Engineer: A lone tyrosine on a strand stands out in this site, which is otherwise loops and helices rich in acidic residues. The target is an immunity 22 family protein from Cellulophaga lytica: MSNIHLWIGNVNSSENEYDEYFDQDDEICGFCIDTGEEEYDEDFIGAIPKYEKLLDVKDILEDTILSKEEYQKVISICEQKGLNKVNATFYYSDTELKPDIRKMYNGLHYIGLFKSEMA

The starting binder is a nanobody, numbered sequentially along its chain: QVQLQESGGGLVQAGGSLRLSCAASGNTLSIRFMGWYRQAPGKEREFVASISRRGSAKYADSVKGRFTISRDNAKNTVYLQMNSLKPEDTAVYYCAVAYHRLLLEDGRPNYWGQGTQVTVSS

Here is the predicted structure of the unmutated complex.
Amino acid sequence: MSNIHLWIGNVNSSENEYDEYFDQDDEICGFCIDTGEEEYDEDFIGAIPKYEKLLDVKDILEDTILSKEEYQKVISICEQKGLNKVNATFYYSDTELKPDIRKMYNGLHYIGLFKSEMA
Amino acid sequence: QVQLQESGGGLVQAGGSLRLSCAASGNTLSIRFMGWYRQAPGKEREFVASISRRGSAKYADSVKGRFTISRDNAKNTVYLQMNSLKPEDTAVYYCAVAYHRLLLEDGRPNYWGQGTQVTVSS
């Protein structure tokens, strides 16, 4: 059973700036800096391109591998954080990682660790 | 939006070789994982091979040792070198891309190409 860490937010960065956060080709990436890791495993990340329009949280979750049973929990957490309309999300499968709940990752809020659709 | 254009299919004798290409246009995250599926007449679409941006490849057991997947990140293009072709390799070959490897390998890529026919005659 595979769980995912989930980030969601409303970001103003350009599409290129948003994407570069995940790029490990030439230098330590933004995600690696923020997690304190030398690298992340690209096989286990879901780095979705930012959307041009703001979406309801429910709609953005449909593009992730989040288990549908977790949707209401995630939506509720987002509402408590004031995240009603959002344009970005990413997720990462590493149960040993301990994201800082007070830290922003690529301008996104860390939502938590949840069940995924995938093994 | 991502657009995928396959090329390189055709008719080849058993034992021969073909190289398929698929050029992608779109956001770099959307094409982080690229791969190939195939569908023979009367069969379900099946996984052939996948590759990450950093070159990590996986293959279906039926093609291991005969097929090689590669990519050129500067051109956003994935290739499938098919050697020692057999009549059972006859199928429409589909390019596929995803922002997560498991989506690609579970038959749920974010985008599919239109397909290119490969026919291997005995």

Analyst: That tyrosine is the target's Tyr91, which meets the binder's CDR3. Every structure and binding effect here is computed, not measured.

Engineer: In CDR3, Tyr99 packs on target Ile48 and hydrogen-bonds to the Asp63 backbone, while Asp106 grazes target Met118. What happens to binding in the Y99F/D106Y variant?

Analyst: It likely drops sharply, and no reliable pose emerges. The missing hydroxyl at 99 or the added bulk at 106 could be responsible.

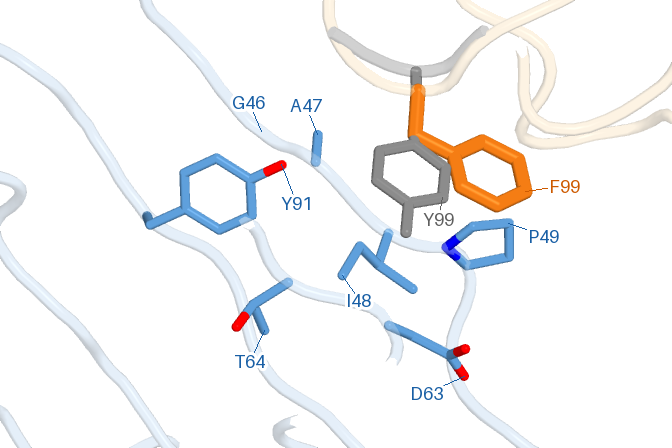
Y99F near target Ile48 and Asp63, with the old side chain gray, the new orange and target residues blue. Only one of the repeated predictions is pictured each time, with dashes for its possible hydrogen bonds; only those that persist from model to model count as bonds in the text.

Engineer: Arg108 in CDR3 forms a salt bridge with target Glu117. Can R108V be regarded as beneficial?

Analyst: No, it is predicted to be detrimental, and its placement is uncertain. Valine presumably lacks the reach and charge for this edge.

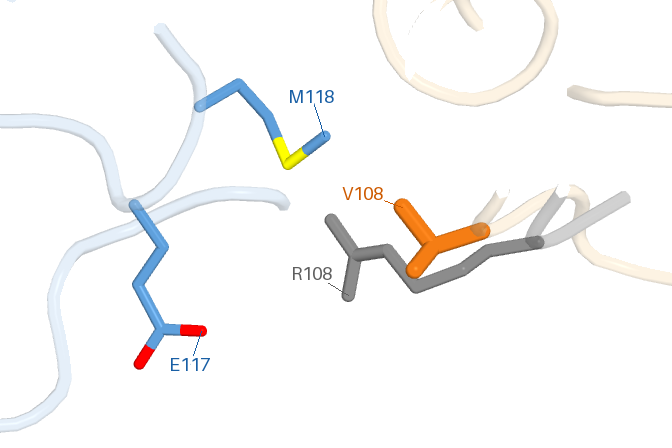
R108V near target Glu117 and Met118.

Engineer: Ser30 in CDR1 brushes target Pro49. Does S30D render the binder less effective?

Analyst: Yes, far less in the prediction, with no dependable pose. The new carboxylate may be repelled by nearby target Asp19.

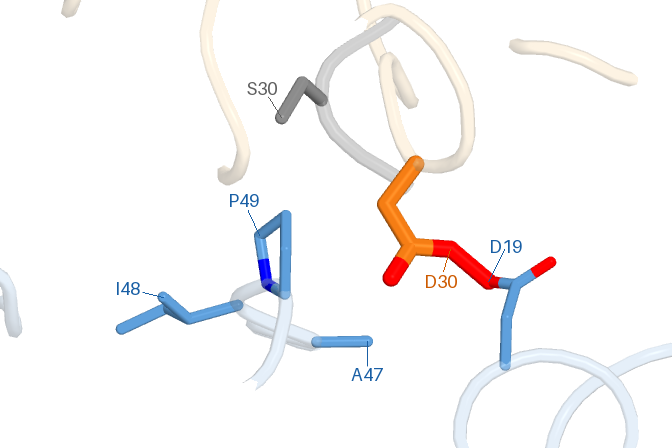
S30D near target Asp19 and Pro49.

Engineer: In CDR3, His100 rests on target Phe44, Ile45, Gly46 and Tyr91, and Leu103 on Ile65 and Met118. Does H100S/L103A impair binding?

Analyst: No, it improves predicted binding and becomes the parent sequence. Ser100 packs against Tyr91 and hydrogen-bonds to it, Ala103 only skims its neighbors, and binder Arg32 and Arg53 gain salt bridges to target Asp23. Smaller side chains may let the loop settle better, though neither mutation can be credited alone.

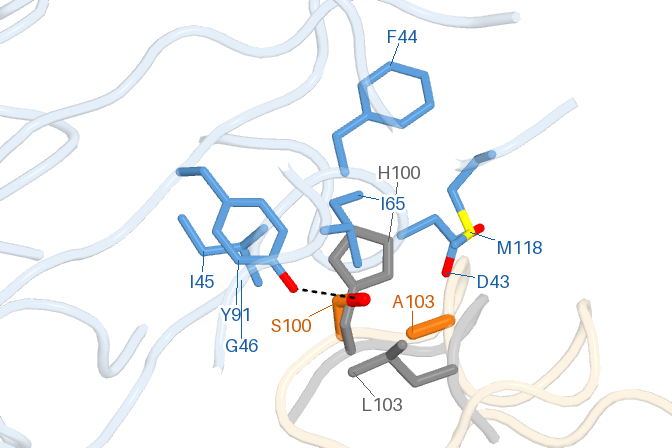
H100S/L103A near target Ile45, Ile65, Tyr91 and Met118.

Engineer: Leu29 in CDR1 now lies against target Glu15 and Asn16, and Arg101 in CDR3 pairs with Glu42 and Asp43. What happens with L29R/R101N?

Analyst: Binding likely falls steeply, and the model cannot place the binder reliably. Losing either leucine's packing or the salt bridges at 101 might explain it.

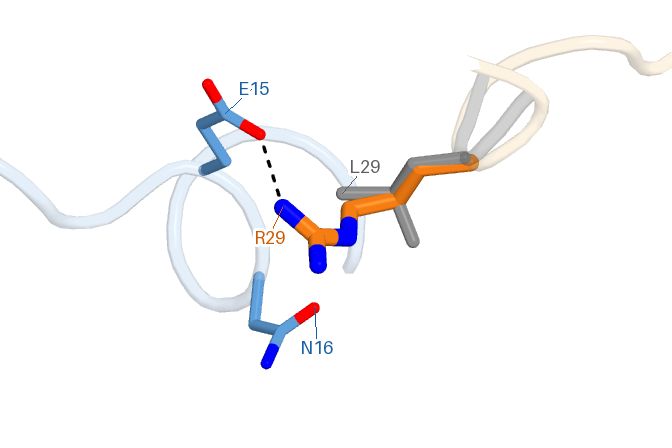
L29R near target Glu15 and Asn16.

Engineer: Arg54 in CDR2 has only glancing contact with target Gln24, Asp25 and Glu42. Is R54H beneficial?

Analyst: No, modelled binding weakens, although His54 hydrogen-bonds to Asp25. A full positive charge probably suits these acidic surroundings better.

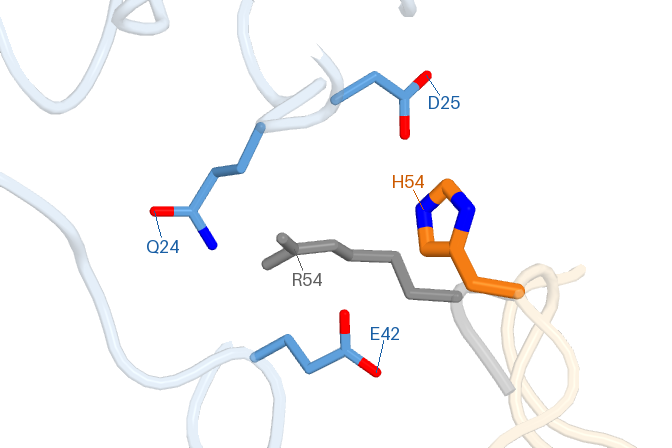
R54H near target Gln24, Asp25 and Glu42.

Engineer: Phe33 in CDR1 packs on target Ile45, and Arg108 on Glu117 and Met118. Does F33A/R108L make the binder less effective?

Analyst: Yes, much less by prediction, and no convincing pose remains. Removing arginine again may hurt, as may stripping the ring from Ile45.

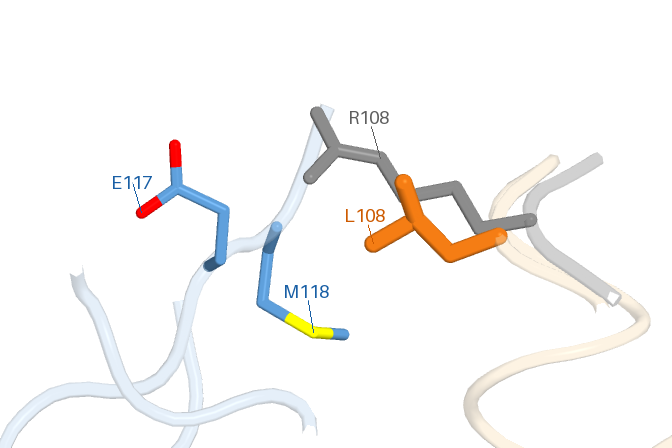
R108L near target Glu117 and Met118.

Engineer: Arg32 in CDR1 pairs with target Asp19 and Asp23, bonds to the Asp19 backbone and touches Ala47. Ser100 bonds to Tyr91. Does R32F/S100H impair binding?

Analyst: Yes, predicted binding is impaired, and the pose shifts. Phe32 packs on Ile45 and Ala47, and His100 on Ile45, Gly46, Ile65 and Tyr91. That packing apparently cannot replace the lost salt bridges and hydrogen bonds.

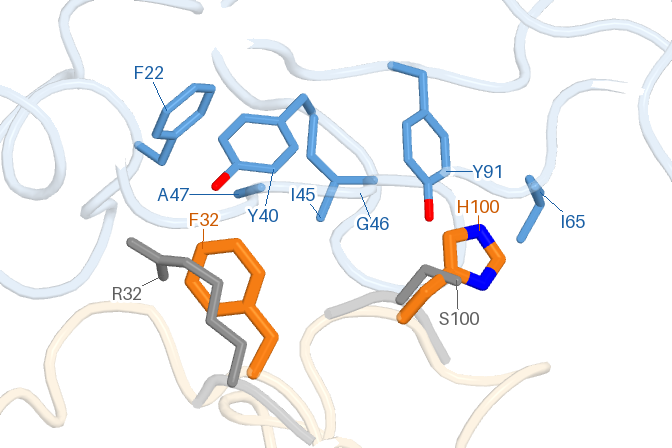
R32F/S100H near target Ile45, Ala47 and Tyr91.

Engineer: Ser56 in CDR2 just reaches target Glu42. What happens in the S56L variant?

Analyst: Binding likely drops a long way, with no trustworthy pose. So light a contact explains little, though a bulky nonpolar group may sit poorly beside carboxylates.

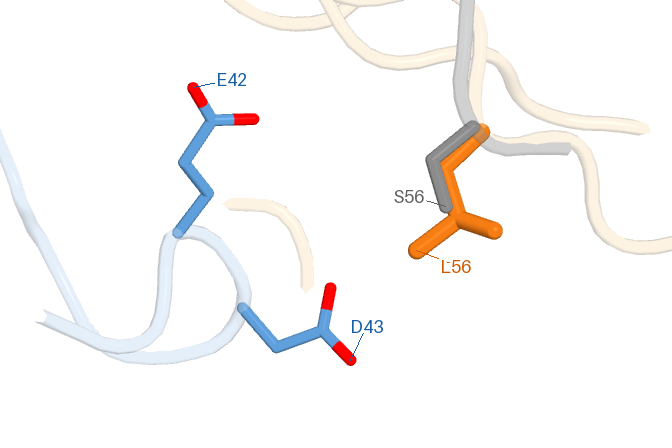
S56L near target Glu42 and Asp43.

Engineer: Leu29 touches target Glu15 and Asn16, while Tyr99 packs on Ile48 and Pro49 and shares a backbone hydrogen bond with Ala47. Can L29R/Y99L be considered beneficial?

Analyst: No, it is predicted to be highly detrimental, and the pose is unresolved. Both positions have changed before, but only with partners, so the cause stays ambiguous.

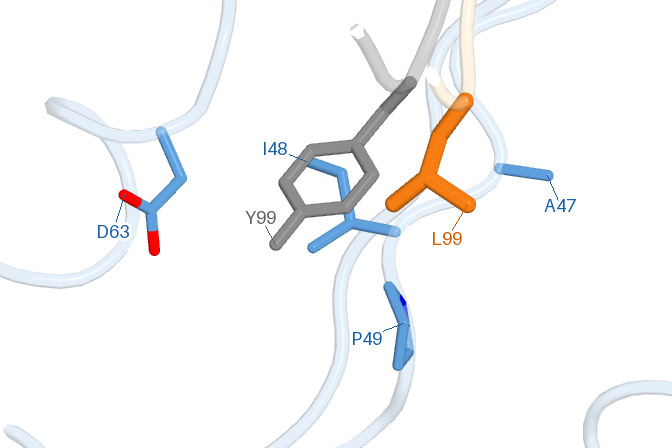
Y99L near target Ala47, Ile48, Pro49 and Asp63.

Engineer: Asp106 now packs on target Met118. Does D106Q render the binder less effective?

Analyst: No, it is predicted to be more effective, and joins the parent sequence. Gln106 keeps Met118 and hydrogen-bonds to the backbone of Ala119, the last target residue. Binder Leu29 adds packing on Asp19 and Pro49, although the Asp23 salt bridges disappear. A longer, neutral hydrogen-bond donor plausibly suits this acidic target better than aspartate.

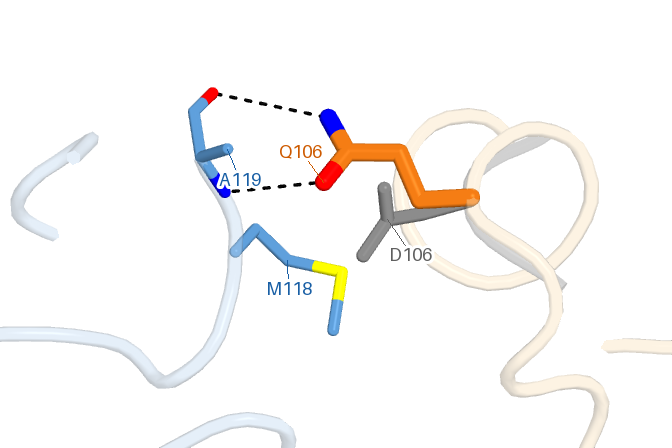
D106Q near target Met118 and Ala119.

Engineer: Neither Ile31 in CDR1 nor Glu105 in CDR3 touches the target consistently. Does I31T/E105D impair binding?

Analyst: No, computed binding improves, and both mutations carry forward. Neither new residue makes lasting contact, though binder Arg53 regains its salt bridge to Asp23. The effect may be indirect, since contacts at the mutated positions do not explain it.

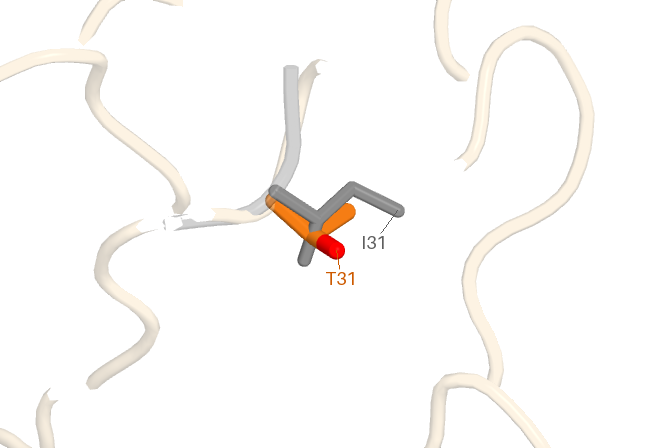
I31T, with no target residue close enough to draw.

Engineer: Phe33 rests on target Ile45, and Ala103 skims Ile65 and Met118. What happens with F33N/A103G?

Analyst: Binding likely goes down. Asn33 has no stable contact, Gly103 still skims the same residues, and the hydrogen bonds from binder Ser52 to Glu42 and Tyr99 to Ala47 vanish. Uncovering Ile45 or loosening CDR3 could outweigh a new salt bridge from Arg54 to Glu42.

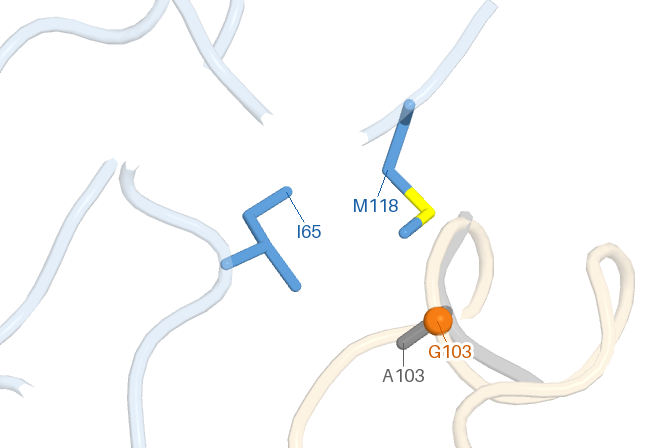
A103G near target Ile65 and Met118.

Engineer: Ser100 bonds to target Tyr91, and Leu102 in CDR3 packs on Met118. Is S100N/L102F beneficial?

Analyst: No, the predicted loss is large. Asn100 still touches Tyr91 but bonds to the Ile45 backbone instead, Phe102 stays on Met118, and binder Arg32 loses Asp19 and Ala47. Either larger side chain may nudge the binder out of position.

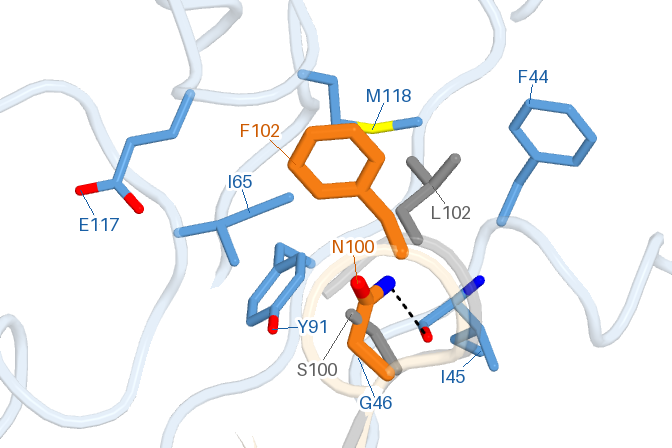
S100N/L102F near target Ile45, Tyr91 and Met118.

Engineer: Arg101 packs on target Asp43 and forms a salt bridge with it. Does R101L make the binder less effective?

Analyst: Yes, far less in the model. Leu101 keeps the packing but not the salt bridge, and binder Arg32 again loses Asp19. Charge here appears important, which also fits the variant containing R101N.

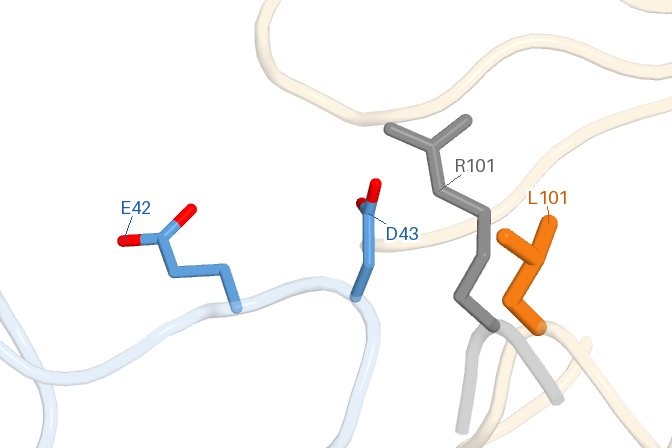
R101L near target Glu42 and Asp43.

Engineer: Ser52 in CDR2 hydrogen-bonds to target Glu42, and Leu102 packs on Met118. Does S52R/L102Y impair binding?

Analyst: Yes, severely by prediction, leaving no credible pose. Arginine may be too large at 52 despite its charge, or a ring at 102 may crowd the interface.

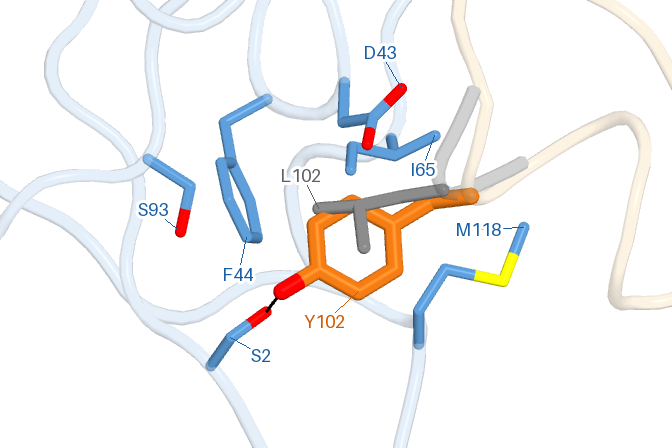
L102Y near target Phe44, Ile65 and Met118.

Engineer: Which design comes out best overall?

Analyst: The one carrying I31T/H100S/L103A/E105D/D106Q, with a confidently modelled interface and far better predicted binding than the start: QVQLQESGGGLVQAGGSLRLSCAASGNTLSTRFMGWYRQAPGKEREFVASISRRGSAKYADSVKGRFTISRDNAKNTVYLQMNSLKPEDTAVYYCAVAYSRLALDQGRPNYWGQGTQVTVSS

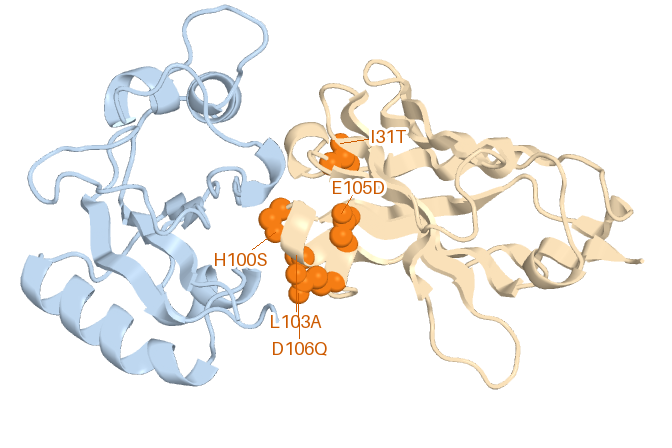
The final complex, target pale blue and binder pale orange, with changed side chains as orange spheres.

Engineer: What does this target want from a binder?

Analyst: The predictions favor positive charge facing its acidic residues: binder Arg101 at Asp43, Arg54 at Asp25, and Arg32 and Arg53 around Asp19. They also favor keeping Arg108 beside Met118, with neutral Gln106 reaching the Ala119 backbone.

The best model pairs small Ser100 at Tyr91 with Ala103, and uses Ser52 to bond to Glu42. Packing comes from Leu29 and Tyr99 around Pro49, Phe33 on Ile45 and Leu102 on Met118, though these positions were only changed in pairs.

The predictions argue against removing the arginines at 54, 101 or 108, or placing aspartate at 30 or leucine at 56. Less certainly, they disfavor larger side chains at 52, 100 and 102.